# Side-chain requirements of a minibinder against a VapC family toxin

The surface that the binder covers is largely helical, with strands and loops at its margins, and it mixes hydrophobic side chains with polar and charged ones. It belongs to a type II toxin-antitoxin system VapC family toxin from Cyanophyceae.

Target sequence: MSDKVFIDTLFLVALINKQDRYHQKALELADRTENCTYFCTNIILFEVGNALSKNYREQAIQLIHCLLGSDRVEMVNLTPELFDRAVNFYRQHQDKEWGLVDCLSFVVMRQYQIDRALTFDKHFTQAGFQAWMR

Starting minibinder, 72 residues: MRRRSFRRRYERAEEDIEEEIEEAEREGGSEEEIRFLEAMLDNPGLLMLFLLLRGIEFSREEFREFIRRLAR

Predicted complex (target, then binder):
């Protein structure tokens, strides 16, 4: 599965929010990306839903349905075991500004051997992954 | 291999969606299906996400089945 790509909150928010500074870049990146198996976590869906709740609530619902309904998306659901691994990873990187959701994403990416992410978050590059928006 | 331009792919997708809406209205298709199709016309990011997750072209039958699944 050399064509695995992780989908991050910032990419999804930028796609939907027309006022996002990365909106046009996100549209271009979506157009360029092909033949991938996409990975996402249900926690990212919570973040996206929260971020879009004021002005794009209906679009957030539709986005979530698209991701959950696609055969090209592997949705990784949080379990107590995965949560513990994310918290341990978070504890081990006290010198970084990585939030807990980022740490969960990194643990998932390592588990599934995913090197690339659709994101604008510099933390992914700091963690050793390829941020496809840069 | 020649890449299709973003504008060309986007405009084709819009045309396909408009045709699906017209057919659904004519055949008495579900209101949920029509609302979803209209939402894609109203938000370019949602349409581009749909295209990203579908990859290449889709048949009308595959498109309808996907939309019916999402409208539930």
């Amino acid at each position: 599965m050399s064509d695995k790509v992780f989908i991050d909150t910032l990419f999804l928010v930028a796609l939907i929010n027309k006022q996002d500074r990365y909106h046009q870049k996100a549209l271009e990146l979506a157009d360029r990306t092909e033949n991938c198996t996409y990975f996402c976590t249900n926690i990212i869906l919570f973040e996206v839903g929260n971020a879009l709740s004021k002005n794009y609530r209906e679009q957030a619902i539709q986005l979530i349905h698209c991701l959950l309904g696609s055969d090209r998306v592997e949705m990784v659901n949080l379990t107590p075991e995965l949560f513990d691994r994310a918290v341990n990873f978070y504890r081990q990187h006290q010198d970084k500004e990585w939030g807990l959701v980022d740490c969960l994403s990194f643990v998932v990416m390592r588990q599934y051997q995913i090197d690339r992410a659709l994101t604008f978050d510099k933390h992914f590059t700091q963690a050793g992954f390829q941020a496809w928006m840069r | 291999m020649r890449r299709r331009s973003f504008r060309r792919r986007y405009e084709r997708a819009e045309e396909d969606i408009e045709e699906e809406i017209e057919e659904a209205e004519r055949e008495g298709g579900s209101e949920e299906e029509i609302r979803f199709l209209e939402a894609m016309l109203d938000n370019p990011g949602l349409l581009m996400l749909f295209l990203l997750l579908r990859g290449i072209e889709f048949s009308r039958e595959e498109f309808r089945e996907f939309i019916r699944r999402l409208a539930r």

All structures and binding effects described here are computed, and none is measured. Each step makes one or more replacements in the running best, initially the starting design, and is judged against it.

## Step 1: I56->F

With I56->F, binding to the target holds steady, per model. The replacement puts an aromatic ring in a binder loop. Neither version has a reliable placement on the target, so no contacts can be compared, and I56 stays.

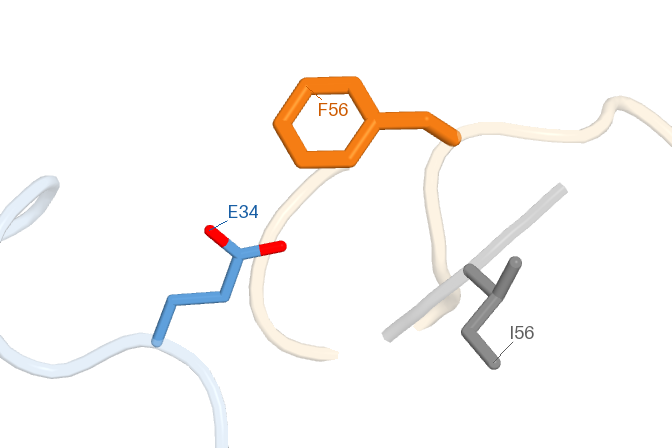
I56->F near target E34, with the old binder laid onto the new pose; close-ups show the old side chain in gray, the new in orange and target residues in blue. Each close-up shows one of several predicted models, with close polar atoms joined by dashes; the discussion ignores those that don't recur across predictions.

## Step 2: R3->K + A39->R

Once R3->K + A39->R is considered, binding is expected to decrease. The first replacement keeps a positive charge in binder helix 1, and the second adds a long, charged side chain to helix 2. The pose remains uncertain, and the loss cannot be assigned to either. Both are discarded.

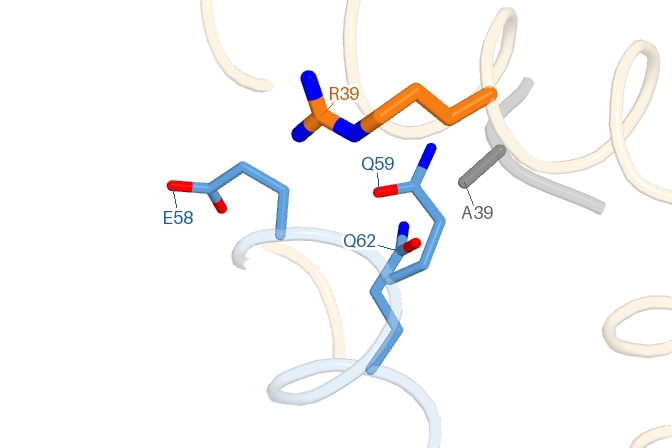
A39->R with target E58, Q59 and Q62.

## Step 3: L46->Y

Introducing L46->Y lowers the predicted affinity. Tyrosine brings bulk and a hydroxyl to binder helix 3, but without a dependable pose the cause is unclear. L46 is retained.

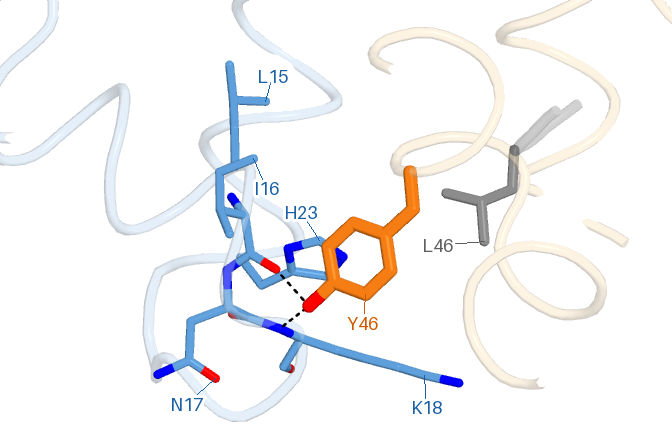
L46->Y near target L15, I16 and K18, with the old binder laid onto the new pose.

## Step 4: M48->K

With M48->K, modelled binding rises. The binder now adopts a credible pose, in which K48 of helix 3 lies against target L27 and A30 and forms a salt bridge with target D31. Lysine appears to suit this patch because its hydrocarbon stem covers the nonpolar residues while its tip meets the acid, a pairing that methionine cannot make. The variant becomes the running best.

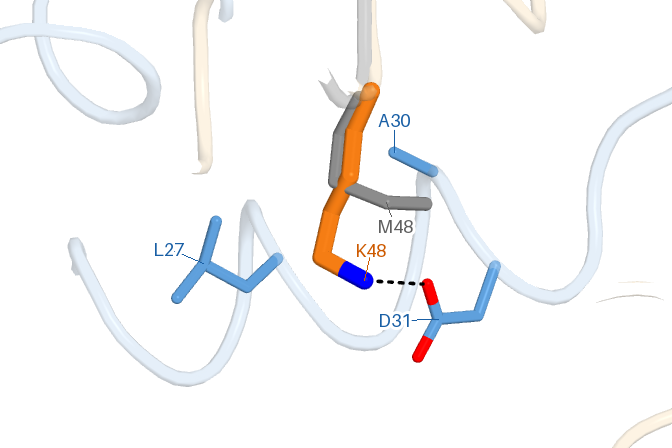
M48->K with target L27, A30 and D31.

## Step 5: D42->E

For D42->E, binding is expected to stay level with the running best. Either acid in binder helix 2 makes a backbone hydrogen bond to target K18, which plausibly makes side-chain length unimportant. Binder K48 gains packing against target D31 without evident benefit, and D42 stays.

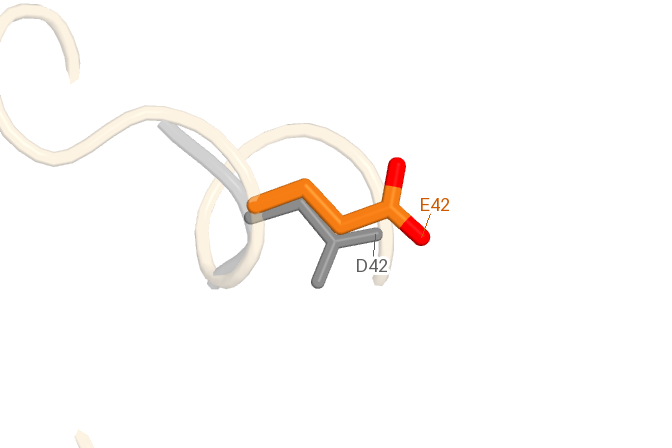
D42->E, with no target residue close enough to be drawn.

## Step 6: L53->M + F66->L

Introducing L53->M + F66->L leaves the predicted affinity about the same. In binder helix 3, methionine keeps leucine's packing on target Y38, C66, L67 and V73 and its backbone hydrogen bond to target S70, losing only the packing on that serine. A flexible aliphatic chain thus seems acceptable in this hydrophobic site.

Binder position 66, in helix 4, has no persistent target contact in either form, while binder L52 shifts from target Y38 to A30. Neither replacement is kept.

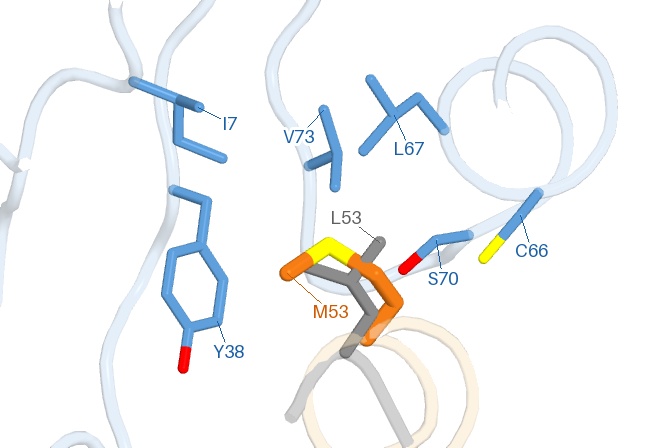
L53->M among target I7, Y38, C66, L67, S70 and V73.

## Step 7: F36->L + R54->Y

With F36->L + R54->Y, binding rises, per model. In binder helix 2, F36 packs on target Q62 and makes a backbone hydrogen bond to it, whereas L36 lacks that bond and rests on both E58 and Q62. In helix 3, R54 has a backbone hydrogen bond to target R72, which Y54 exchanges for packing on target C66 and S70. Binder L70 also reaches target Q62, although binder E32 comes near the like charge of target E58.

A ring may cover these small, uncharged residues better than arginine does, but the credit cannot be divided between the replacements. Both enter the running best.

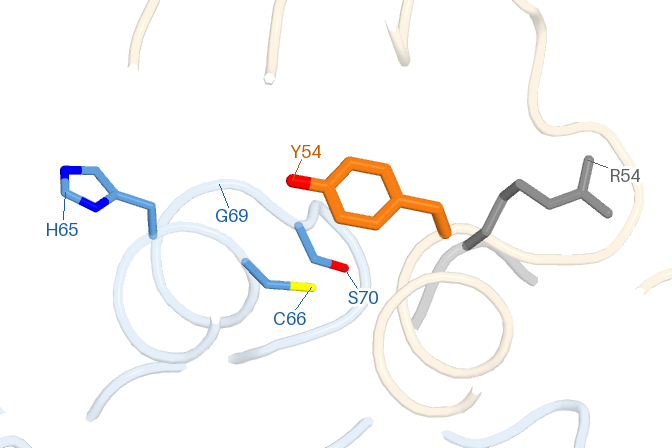
R54->Y with target H65, C66, G69 and S70.

## Step 8: Y54->F

Once the Y54->F variant is considered, binding is expected to stay level. Phenylalanine still covers target C66 and S70 and adds G69, suggesting that the ring matters more than the hydroxyl. Y54 remains.

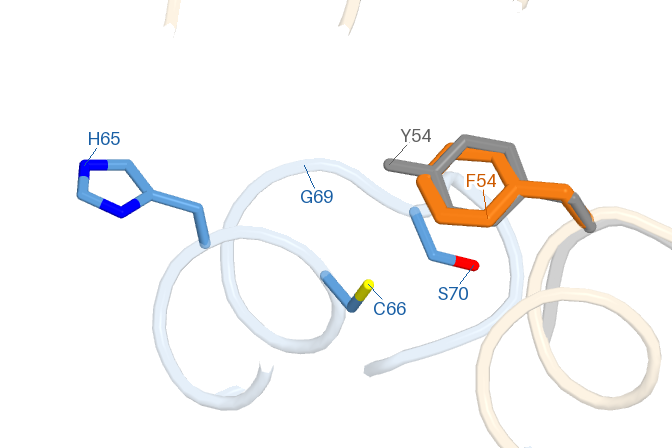
Y54->F with target H65, C66, G69 and S70.

## Step 9: F6->Y

Introducing F6->Y decreases the computed affinity. Both rings, in binder helix 1, lie against target D31, and binder K48 gains packing there. Farther off, binder L36 loses target E58 and binder L70 loses target Q62. The hydroxyl may nudge the whole binder, although the local contacts do not explain the loss. F6 is kept.

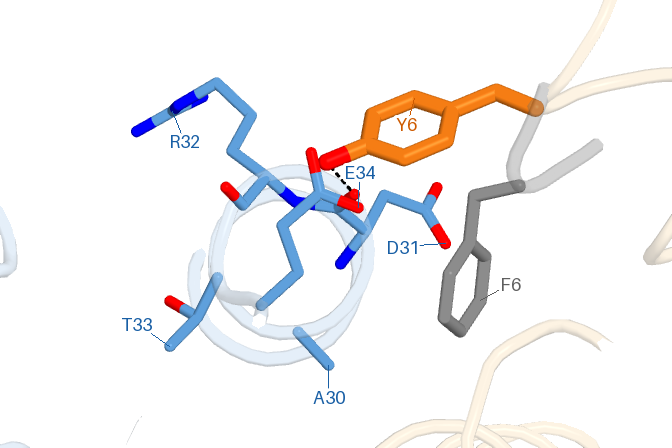
F6->Y beside target A30, D31, R32, T33 and E34.

## Step 10: R2->S

With R2->S, modelled binding holds steady. R2, at the start of binder helix 1, only grazes target E34, and serine makes no lasting contact. The arginine probably contributes little despite the nearby acid. The running best is unchanged.

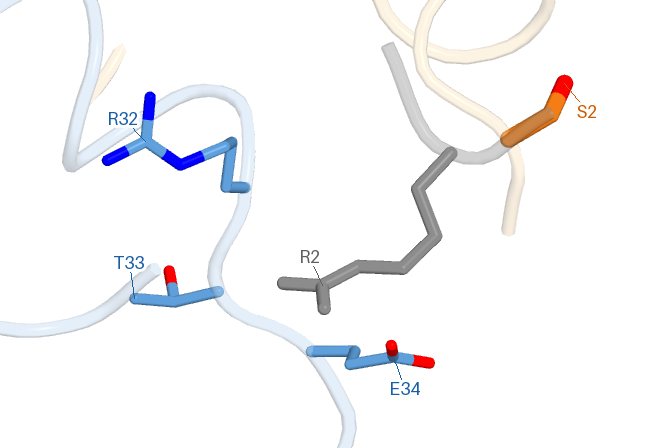
R2->S near target R32, T33 and E34.

## Step 11: L53->W + Y54->F

For L53->W + Y54->F, binding is expected to fall sharply. W53 keeps leucine's contacts and also reaches target I7, while F54 again adds target G69. The neighbouring binder residues are disturbed, however: K48 loses target A30, F50 loses target C66, and L52 moves from target T33 to A30 and E34.

Since Y54->F alone is neutral, tryptophan is the likely cause, perhaps because its bulk keeps helix 3 from seating properly. Both replacements are dropped.

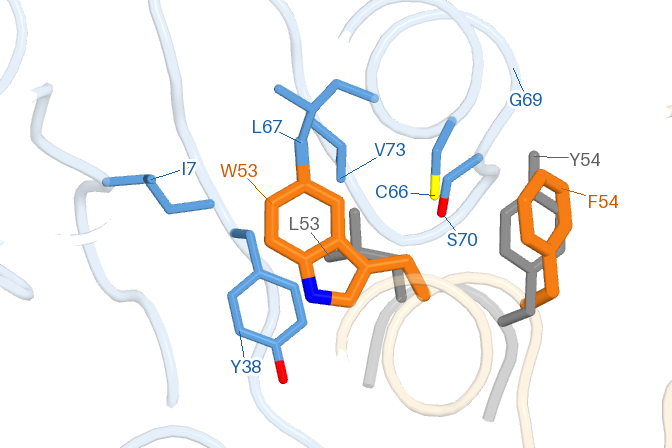
L53->W + Y54->F with target I7, Y38, C66, L67, G69, S70 and V73.

## Step 12: F50->L

Introducing F50->L lowers the predicted affinity. F50, in binder helix 3, rests against target C66, which leucine scarcely reaches. Hydrophobicity alone seems insufficient without the ring's reach, and F50 stays.

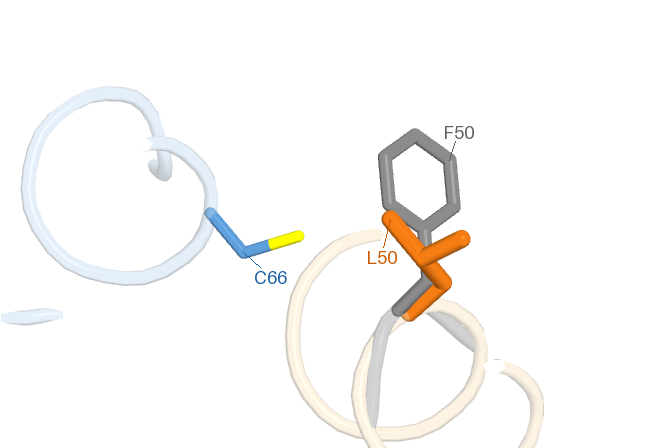
F50->L with target C66.

## Step 13: L36->A

With L36->A, binding holds steady, per model. Alanine gives up the packing on target E58 and Q62 but makes a backbone hydrogen bond to Q62, and binder E32 no longer sits near target E58. These changes may offset one another, or the side chain may simply matter little. L36 remains.

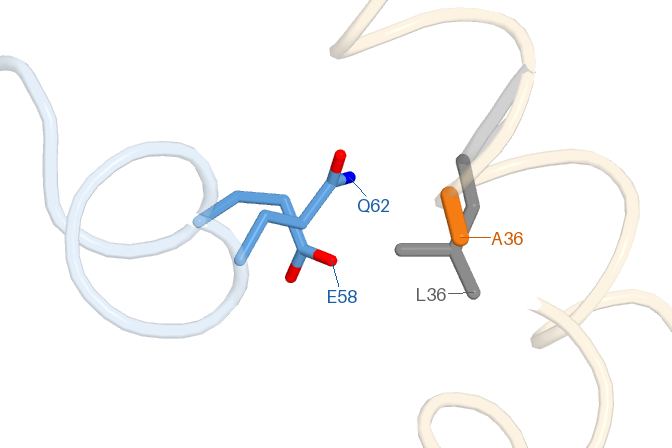
L36->A with target E58 and Q62.

## Step 14: L52->Y

Once L52->Y is considered, binding is expected to decrease greatly. L52, in binder helix 3, fits against target T33 and Y38, whereas the tyrosine variant has no reliable pose. The space is probably too tight for a rigid ring with a polar tip. L52 is retained.

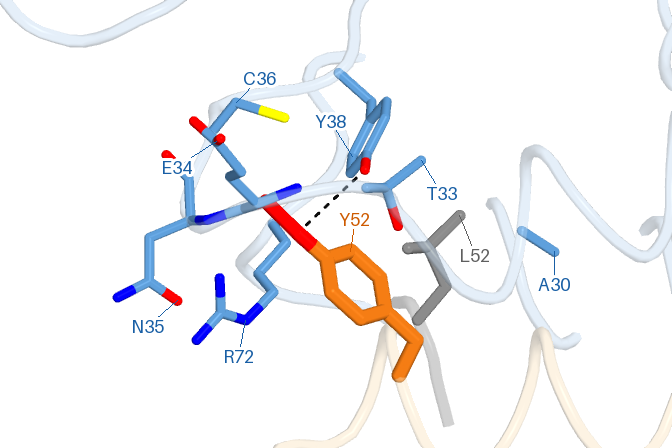
L52->Y with target A30, T33, E34, Y38 and R72.

## Step 15: N43->Y + L53->Y

Introducing N43->Y + L53->Y greatly reduces the predicted affinity. In the running best, N43 in the loop before binder helix 3 hydrogen-bonds to the backbone of target I16 and packs on target Q59, while L53 fills its hydrophobic site. With both tyrosines, the model can no longer place the binder with confidence.

Crowding at position 53 would agree with step 11, but losing the asparagine could be just as damaging. Neither replacement is kept.

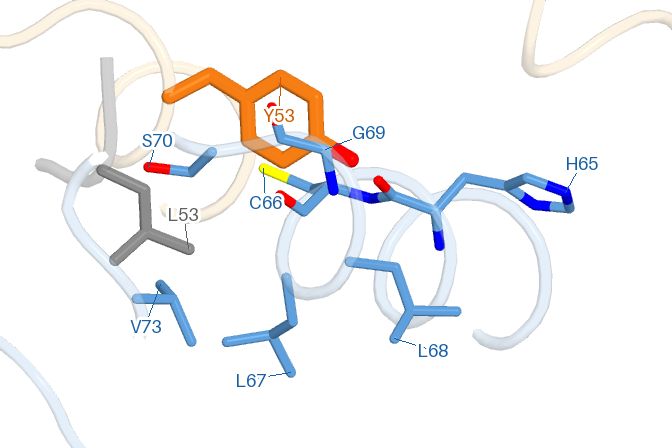
L53->Y near target C66, L67, S70 and V73, with the variant laid onto the earlier design's pose.

## Step 16: L37->Y

With L37->Y, modelled binding rises markedly. Neither side chain, in binder helix 2, makes steady contact with the target, so the effect appears indirect. Binder A39 gains packing on target E58 and a backbone hydrogen bond to Q59, and binder L49 gains target C66, while binder L36 stops packing on target Q62.

Tyrosine may adjust how the binder's helices sit together, though the contacts do not establish this. The variant becomes the running best.

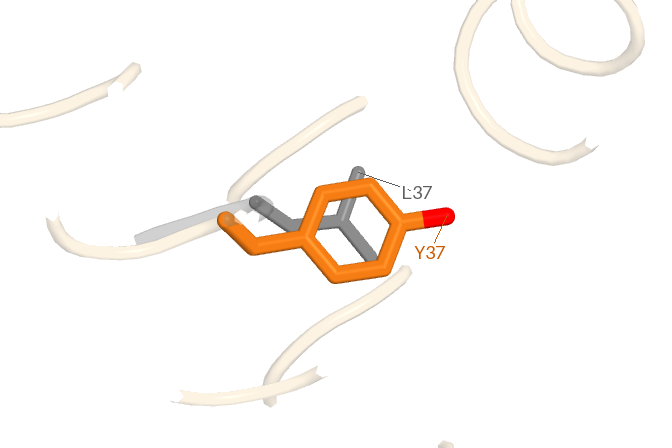
L37->Y, with no target residue close enough to be drawn.

## Step 17: L70->V

For L70->V, binding is expected to decrease. L70, in binder helix 4, spans target I61, Q62 and H65, but the shorter valine reaches only H65. Binder L36 and A39 also lose target E58, and A39 loses its bond to target Q59. Leucine's length seems to steady this side of the interface, and L70 stays.

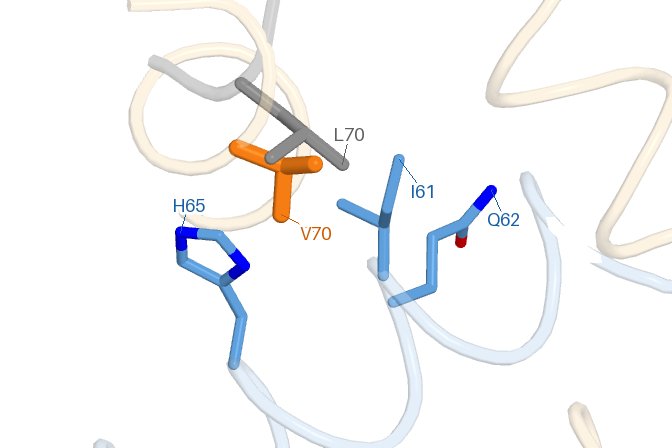
L70->V with target I61, Q62 and H65.

## Step 18: F6->H

Introducing F6->H decreases the computed affinity. Histidine leaves target D31 to pack on and hydrogen-bond with target E34. Binder K48 gains packing on D31, but binder L49 loses target C66. As with tyrosine, a more polar ring accompanies losses elsewhere, suggesting that phenylalanine better maintains the overall pose. F6 is retained.

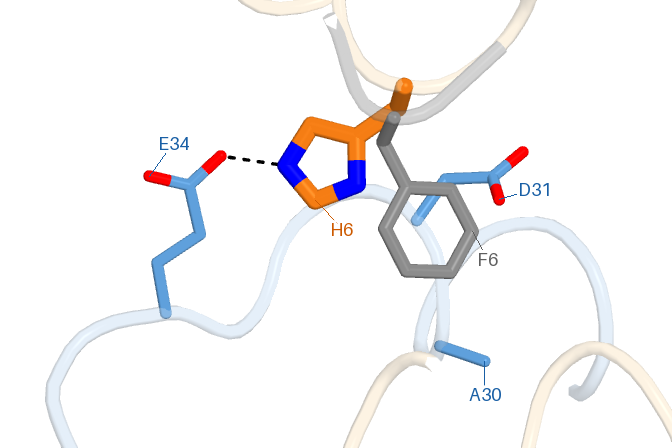
F6->H with target A30, D31 and E34.

## Step 19: A39->L

With A39->L, binding drops, per model. Leucine still touches target E58 but loses the backbone hydrogen bond to target Q59. Binder L36 loses E58, binder N43 loses its packing on target I16, and binder L52 loses a backbone bond to target R72.

A larger side chain may hold helix 2 away from the target, which is compatible with the paired arginine replacement of step 2. A39 stays.

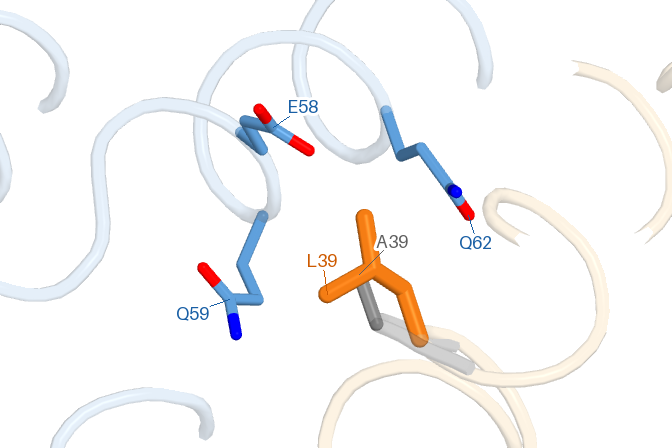
A39->L with target E58, Q59 and Q62.

## The best design and what the target favors

The best design overall is that of step 16, which carries F36->L + L37->Y + M48->K + R54->Y. It has a confidently modelled interface and is predicted to bind far better than the starting design.

Final sequence: MRRRSFRRRYERAEEDIEEEIEEAEREGGSEEEIRLYEAMLDNPGLLKLFLLLYGIEFSREEFREFIRRLAR

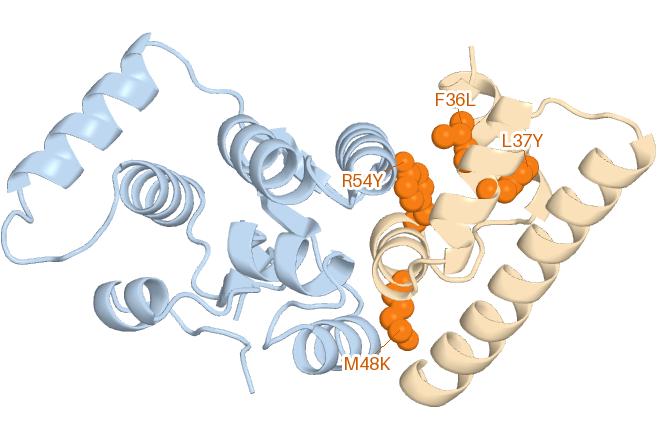
The final complex, with the target in pale blue, the binder in pale orange and the side chains that differ from the start as orange spheres.

The predictions favor an interface carried by binder helix 3, with aliphatic side chains at its centre. L46 lies on target I16, Q59, Q62 and L63, and L49 on target L12, L15, L63 and C66. L52 meets target T33 and Y38, and L53 fills the site around target Y38, C66, L67 and V73. Rings are favored at binder positions 50 and 54, over target C66. Y54 also hydrogen-bonds to the backbone of target C66 and S70, although phenylalanine does as well when tested. Lysine at binder position 48 pairs with target D31.

Around this core, the predictions favor binder F6 beside target D31, a small A39 against target E58 and Q59, and L70 reaching target I61, Q62 and H65. Binder N43 bonds to the backbone of target I16 but is never varied alone. Tyrosine is strongly favored over leucine at binder position 37 despite making no steady target contact, while positions 2, 36 and 42 tolerate the alternatives tried.

The predictions argue against large aromatics at binder positions 46, 52 and 53, polar rings at 6, added bulk at 39, and smaller side chains at 50 and 70.